Interviewer: The target is a CHRD domain-containing protein from Sphingomonadales: MNRKLTFTLVSLTGAAALAGCATLEEEAVDATSDTYNAMLTGANVVGGGGDPDGSARAEISVSDGFGQVCWEIKDVVGIDAPTSAHIHYGRAGTNGPPVFTLARSNEGNWQGCRDAREWTQNRLQGNPAEFYVQVHNAAYPNGAIRGQLAD

The starting design is a 63-residue minibinder: MDDGMTIEDLRSAYRPGDLTPDAPFPKDFLREFLAEYGDQYDRFSPEDRRLLDALREVYRAKQ

The predicted pose of the binder on its target:
Amino acid sequence: MNRKLTFTLVSLTGAAALAGCATLEEEAVDATSDTYNAMLTGANVVGGGGDPDGSARAEISVSDGFGQVCWEIKDVVGIDAPTSAHIHYGRAGTNGPPVFTLARSNEGNWQGCRDAREWTQNRLQGNPAEFYVQVHNAAYPNGAIRGQLAD
Amino acid sequence: MDDGMTIEDLRSAYRPGDLTPDAPFPKDFLREFLAEYGDQYDRFSPEDRRLLDALREVYRAKQ
């Protein structure tokens, strides 16, 4: 559910932000976030080296016009403590480079927000299936669980 | 600004020798990344400088 005011919107936002950006005068430029989800499993790790017991969910939000990507990795089951997690650029069945780090918070949760490069925001919003989330740990340094992003 | 992929993040994922000219980084991603770190090159460790050099070669190979 988006917190869009709604925007609806009232003609106030004129034109100013129409050049491929969100409107400029709402409470947040993107009063909504585009949210993408991935179901992470060991079987999805390309090359067959994933943790067969492992699963999790990843939720990725991209805010139009604010340049942030937010994440949460939750429902983690069956893997040893993660050491790293990333969004990678690659379609299902391929391996690609990491393009965004999904860091742990100071409290130890796999959630947070960071600024993202313009290419990353724009490409992800238009093409979530070109990206995957992968989680690594000491037992599976090349990837314990993986899942493609989707609407 | 603190971007979601820093030189430190890439160091944890790659060694300079793991980045060949055909590495599948998107060109526009590399352009943005390299523009942010180029002014700071001399402040990085030798390992990070070698990583930046490798990424520059990957970027050039996409011309």

Where does it sit?

Designer: On target strand residues H86, Y89, V99 to T101, R114 and D115, loop residues P97, P98 and R117, and the helical stretch E118 to T120. Any residue numbered above 63 here is the target's. All structures and binding verdicts are computed, not measured.

Interviewer: The start is our reference until a mutant beats it. Binder E32, in helix 2, lies against R117 and the like-charged E118, and hydrogen-bonds to the backbone of E118 and W119. Would E32A be expected to raise or lower binding?

Designer: Lower it, most likely, and by a lot. The mutant has no reliable predicted pose. Alanine cannot make those hydrogen bonds, which probably matter more than any repulsion from E118.

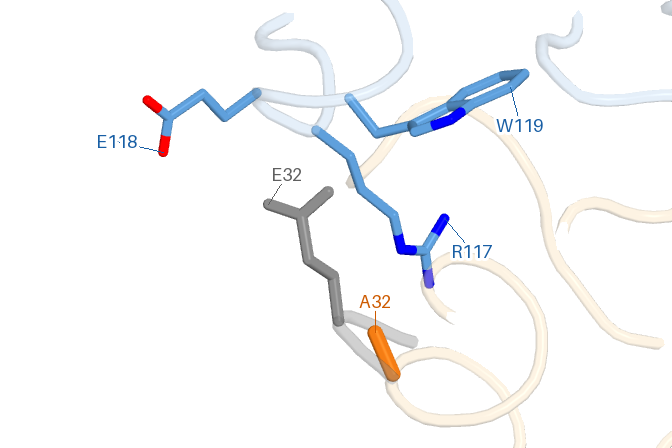
E32A beside target R117, E118 and W119, with the old side chain gray, the new one orange and target residues blue. These views use one predicted model apiece and draw its polar contacts as dashes; the text counts only contacts that most of the models share.

Interviewer: Binder F29, in the same helix, rests on V99, R117 and W119. With F29W, would binding suffer?

Designer: No, predicted binding improves. Tryptophan keeps all those partners and adds a hydrogen bond to the backbone of V99. Its ring carries an NH that phenylalanine lacks, which plausibly explains the gain. This mutant becomes the reference.

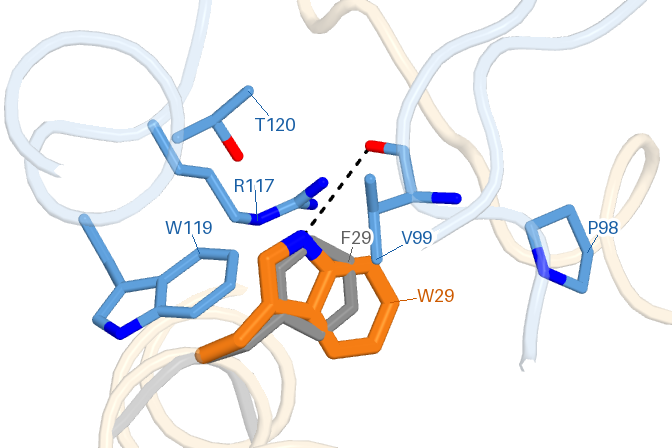
F29W among target P98, V99, R117, W119 and T120.

Interviewer: D3, in the binder's opening loop, makes a backbone hydrogen bond to R114. Is the D3L mutant going to bind worse?

Designer: No, about equally, by prediction. Leucine lies against D115, A116 and R117, and the backbone bond moves to R117. Meanwhile binder D9 loses its salt bridge with R114, so gains and losses may cancel. The reference keeps D3.

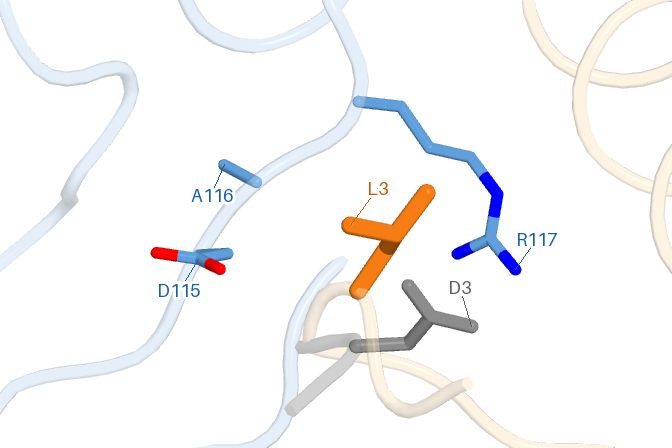
D3L beside target D115, A116 and R117.

Interviewer: M5, in that loop, nestles against P98, V99 and F100, with a backbone hydrogen bond to R117. Does M5F make a better or a worse binder?

Designer: A better one, as modelled. Phenylalanine keeps the same contacts, although the salt bridge between D9 and R114 goes here too. The contacts alone don't explain the gain; perhaps a rigid ring fills this hydrophobic patch more snugly. M5F joins F29W in the reference.

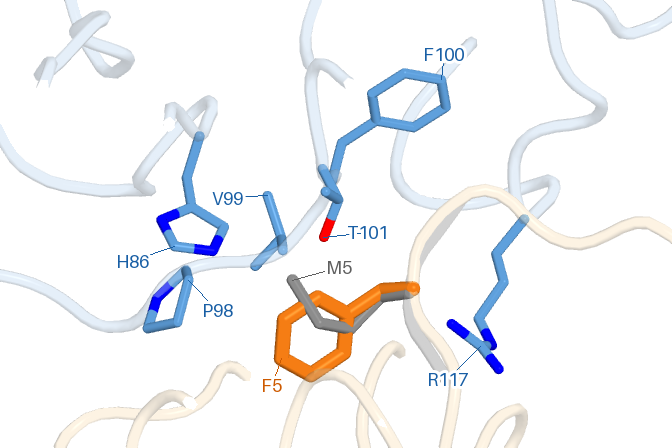
M5F with target H86, P98 to T101 and R117.

Interviewer: Binder F33, in helix 2, leans on R117. Relative to the new reference, would F33I raise or lower binding?

Designer: Lower it sharply, the prediction says, and no dependable pose emerges. A flat ring can lie along an arginine in a way that branched isoleucine probably cannot, so hydrophobicity alone seems insufficient. F33 stays.

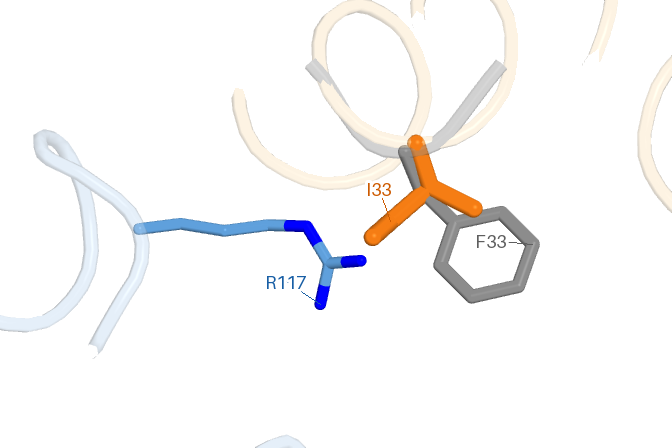
F33I near target R117, with the mutant laid onto the reference pose.

Interviewer: Back to binder E32 and its hydrogen bonds to the backbone of E118 and W119. E32D keeps the charge. Would binding suffer?

Designer: Yes, predicted binding suffers badly. Aspartate only grazes W119, and binder W29 comes away from R117. Binder D28 gains a hydrogen bond to W119 and a salt bridge with R123, apparently without compensating. Taken with E32A, this suggests that the position needs glutamate's full reach to the target backbone.

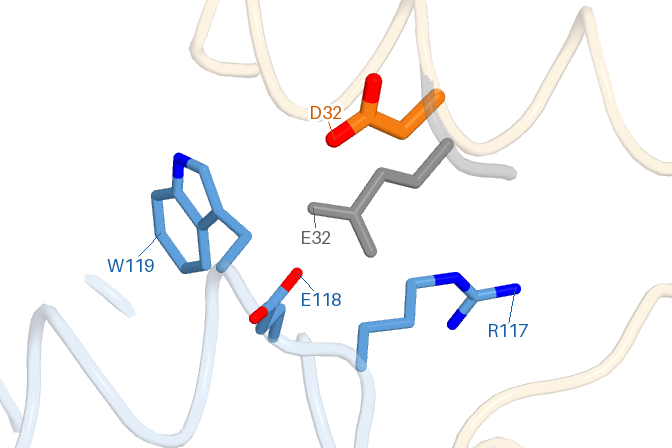
E32D beside target R117, E118 and W119.

Interviewer: Y14, in a binder loop, sits against P98. Is the Y14F mutant going to bind worse?

Designer: Yes, it is predicted to. The ring still meets P98, but elsewhere binder D2 loses its salt bridge with R114. The missing hydroxyl has no evident target partner, so the local contacts leave the cause unclear. The reference keeps tyrosine.

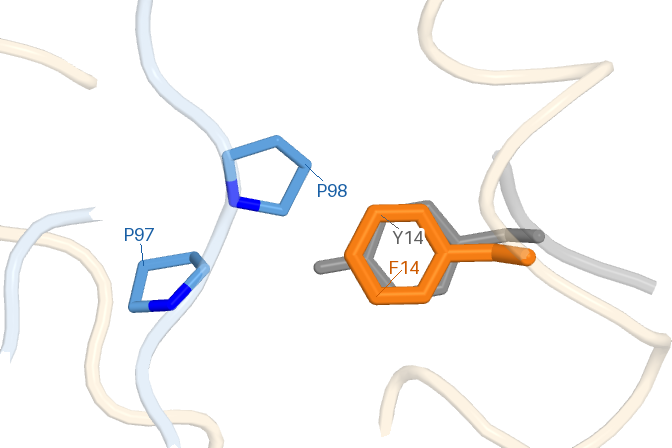
Y14F next to target P97 and P98.

Interviewer: Its neighbour A13, in helix 1, only brushes P98. Does A13V turn this into a better or a worse binder?

Designer: A better binder, by the computation. Valine makes real contact with P98, its extra methyl groups probably closing a gap beside the nonpolar proline ring. The reference is now M5F+A13V+F29W.

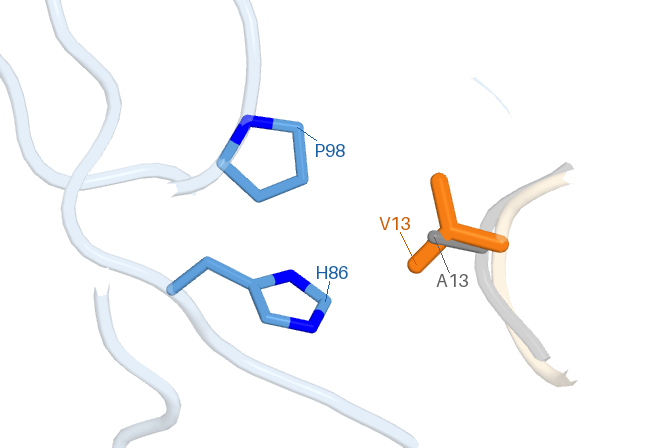
A13V near target H86 and P98.

Interviewer: Binder F5 covers P98, V99 and F100 and has that backbone bond to R117. Would you expect F5I to raise or lower binding?

Designer: Lower it, with a large predicted drop. Isoleucine touches P98 through T101, but the bond to R117 goes. Binder G4 loses its backbone pairing with T101 and D115, and D9 no longer presses against T101. Instead, binder D3 meets F100 and pairs with T101, while binder L10 reaches P98. Branching so near the backbone may force the loop into a less favorable arrangement.

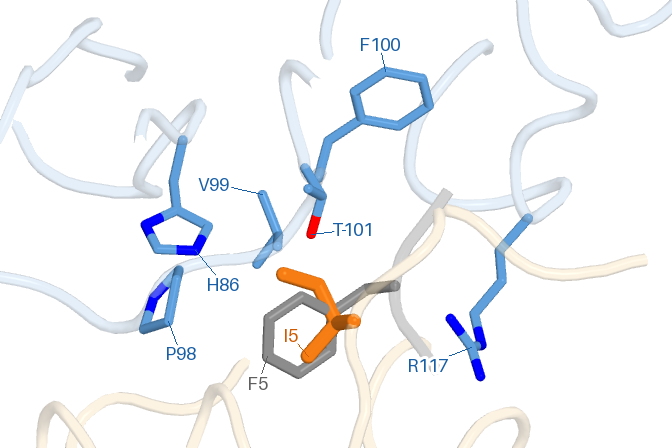
F5I with target H86, P98 to T101 and R117.

Interviewer: F5M puts methionine back where the ring meets P98, V99 and F100, this time with V13 present. Would binding suffer?

Designer: Yes, computed binding falls. Methionine keeps the same partners, including the backbone bond to R117, which may be why it costs less than isoleucine. Both directions of the substitution favor phenylalanine, presumably for its fit, so F5 stays.

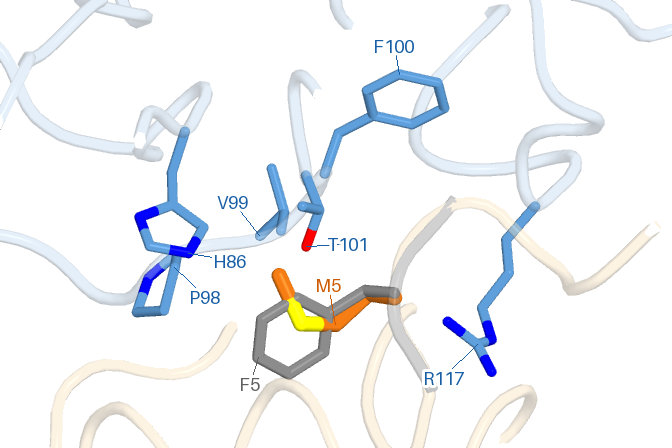
F5M among target H86, P98 to T101 and R117.

Interviewer: Binder Y37, in helix 2, has only a glancing contact with R117. Is the Y37D mutant going to bind worse?

Designer: Yes, worse in the prediction. Aspartate finds no lasting contact with the target. Losing so slight a touch hardly explains the result. Tyrosine may support the binder's own structure, or another negative charge beside binder E36 may be unwelcome.

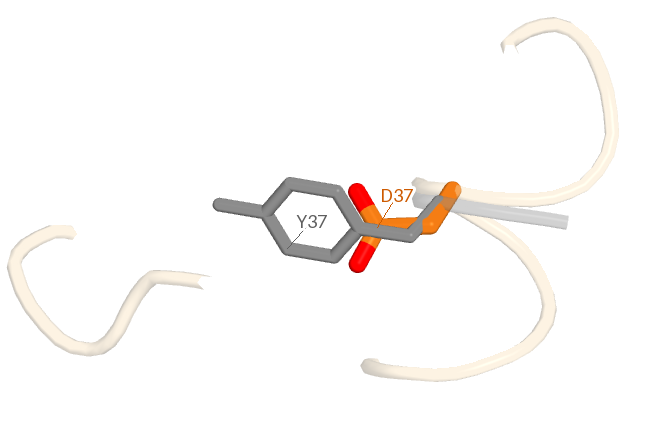
Y37D, with the reference laid onto the mutant's pose and no target residue close enough to draw.

Interviewer: E36 itself forms a salt bridge with R117. Could you assess whether E36D makes a better or a worse binder?

Designer: Neither; predicted binding stays comparable. Aspartate keeps the salt bridge. A flexible arginine side chain can probably accommodate a shorter partner, whereas the backbone that E32 meets cannot. With no clear gain, the reference retains E36.

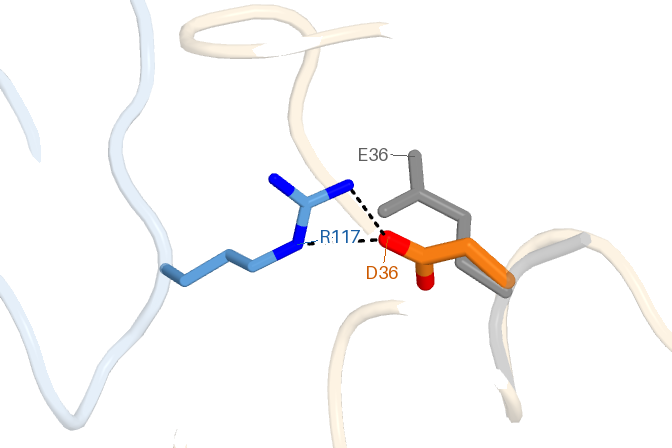
E36D beside target R117.

Interviewer: Binder D9, in helix 1, rests against T101 and hydrogen-bonds to it. Would D9Q be expected to raise or lower binding?

Designer: It is expected to lower it greatly. The binder adopts a different pose, with glutamine against W119. The short carboxylate may help fix the original arrangement at T101, though with the whole pose altered it is hard to blame one contact.

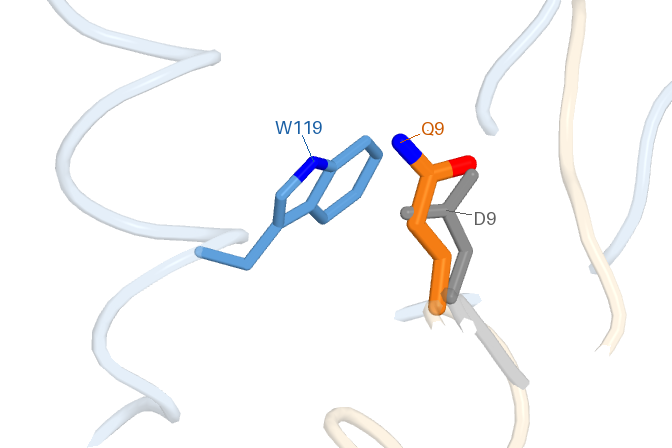
D9Q near target W119, with the reference laid onto the mutant's pose.

Interviewer: G4, in the binder's opening loop, pairs backbone to backbone with T101 and D115. With G4D, would binding suffer?

Designer: Yes, modelled binding weakens. Aspartate keeps the T101 pairing, touches F100, R114 and A116, and gains both a salt bridge with R117 and a hydrogen bond to its backbone. But the D115 pairing is gone, and binder F5 leaves F100. Making room for a side chain seems to cost more than the new contacts return, so glycine stays.

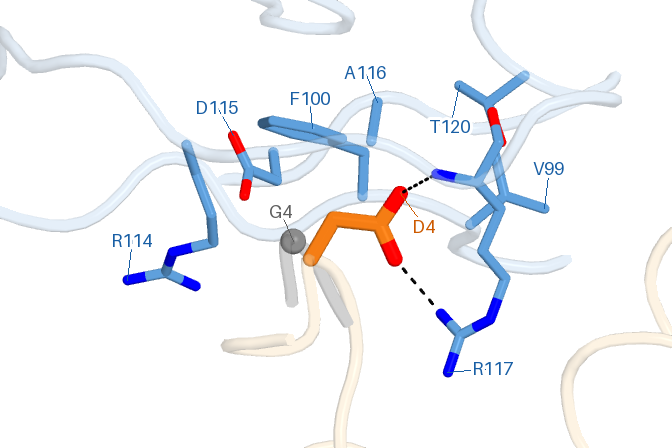
G4D among target V99, F100, R114 to R117 and T120.

Interviewer: Take binder F33 again, with its ring against R117. Is the F33S mutant going to bind worse?

Designer: Yes, far worse by prediction, and the mutant cannot be placed with confidence. Small, polar serine and hydrophobic isoleucine both fall short, which points to the aromatic ring, either covering R117 or bracing the binder there.

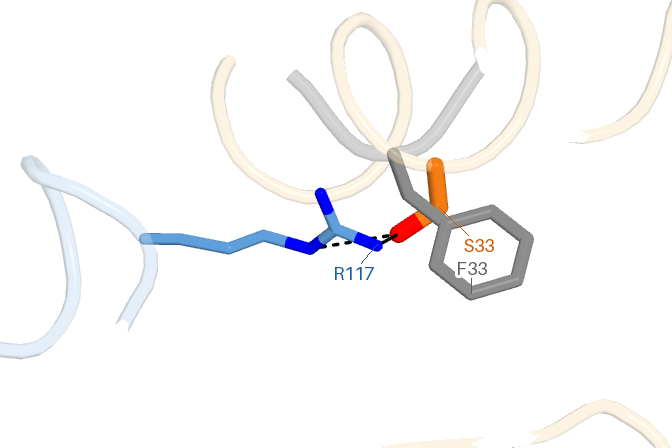
F33S near target R117.

Interviewer: Binder F25, in the loop before helix 2, lies on P97. Does F25N give a better or a worse binder?

Designer: A much worse one, as computed, with no trustworthy pose to inspect. Aromatic rings stack well on proline, and a small polar amide probably cannot replace that surface. The reference keeps F25.

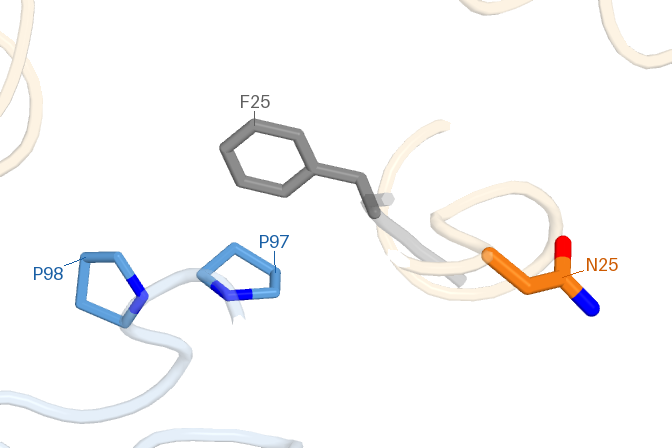
F25N beside target P97 and P98, with the mutant laid onto the reference pose.

Interviewer: Which design ranks highest overall?

Designer: M5F+A13V+F29W, which has a confidently modelled interface and is predicted to bind far better than the start. Its sequence is: MDDGFTIEDLRSVYRPGDLTPDAPFPKDWLREFLAEYGDQYDRFSPEDRRLLDALREVYRAKQ

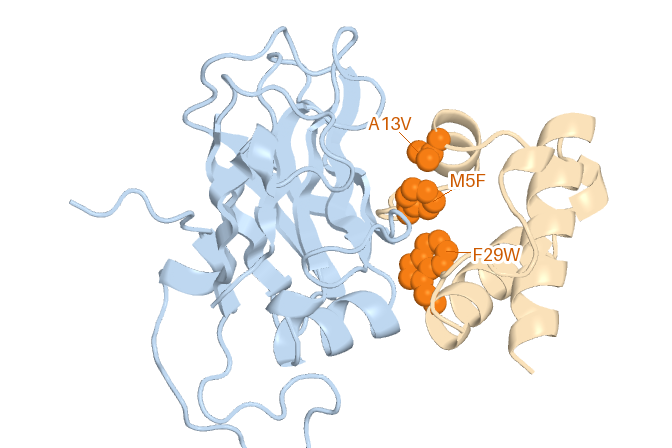
The whole final complex, with the target pale blue, the binder pale orange and the side chains changed by M5F+A13V+F29W as orange spheres.

Interviewer: So what does this target want from a binder?

Designer: The predictions favor close nonpolar cover over target P97 to F100. That means phenylalanine at binder positions 5 and 25, valine at 13, tyrosine at 14, and tryptophan at 29, which also hydrogen-bonds to the target backbone. Around target R117 to W119, they favor an aromatic ring at 33 and the full length of glutamate at 32. Along T101 and D115, they favor glycine at 4 for backbone pairing, with aspartate at 9 holding T101.

There is some freedom at binder position 3, which takes aspartate or leucine, and at 36, which takes either acid. The predictions argue against shortening E32, removing the rings at 25, 33 or 37, or putting isoleucine at 5 or glutamine at 9. They also discourage adding contacts, as G4D does, at the expense of the opening loop's backbone pairing.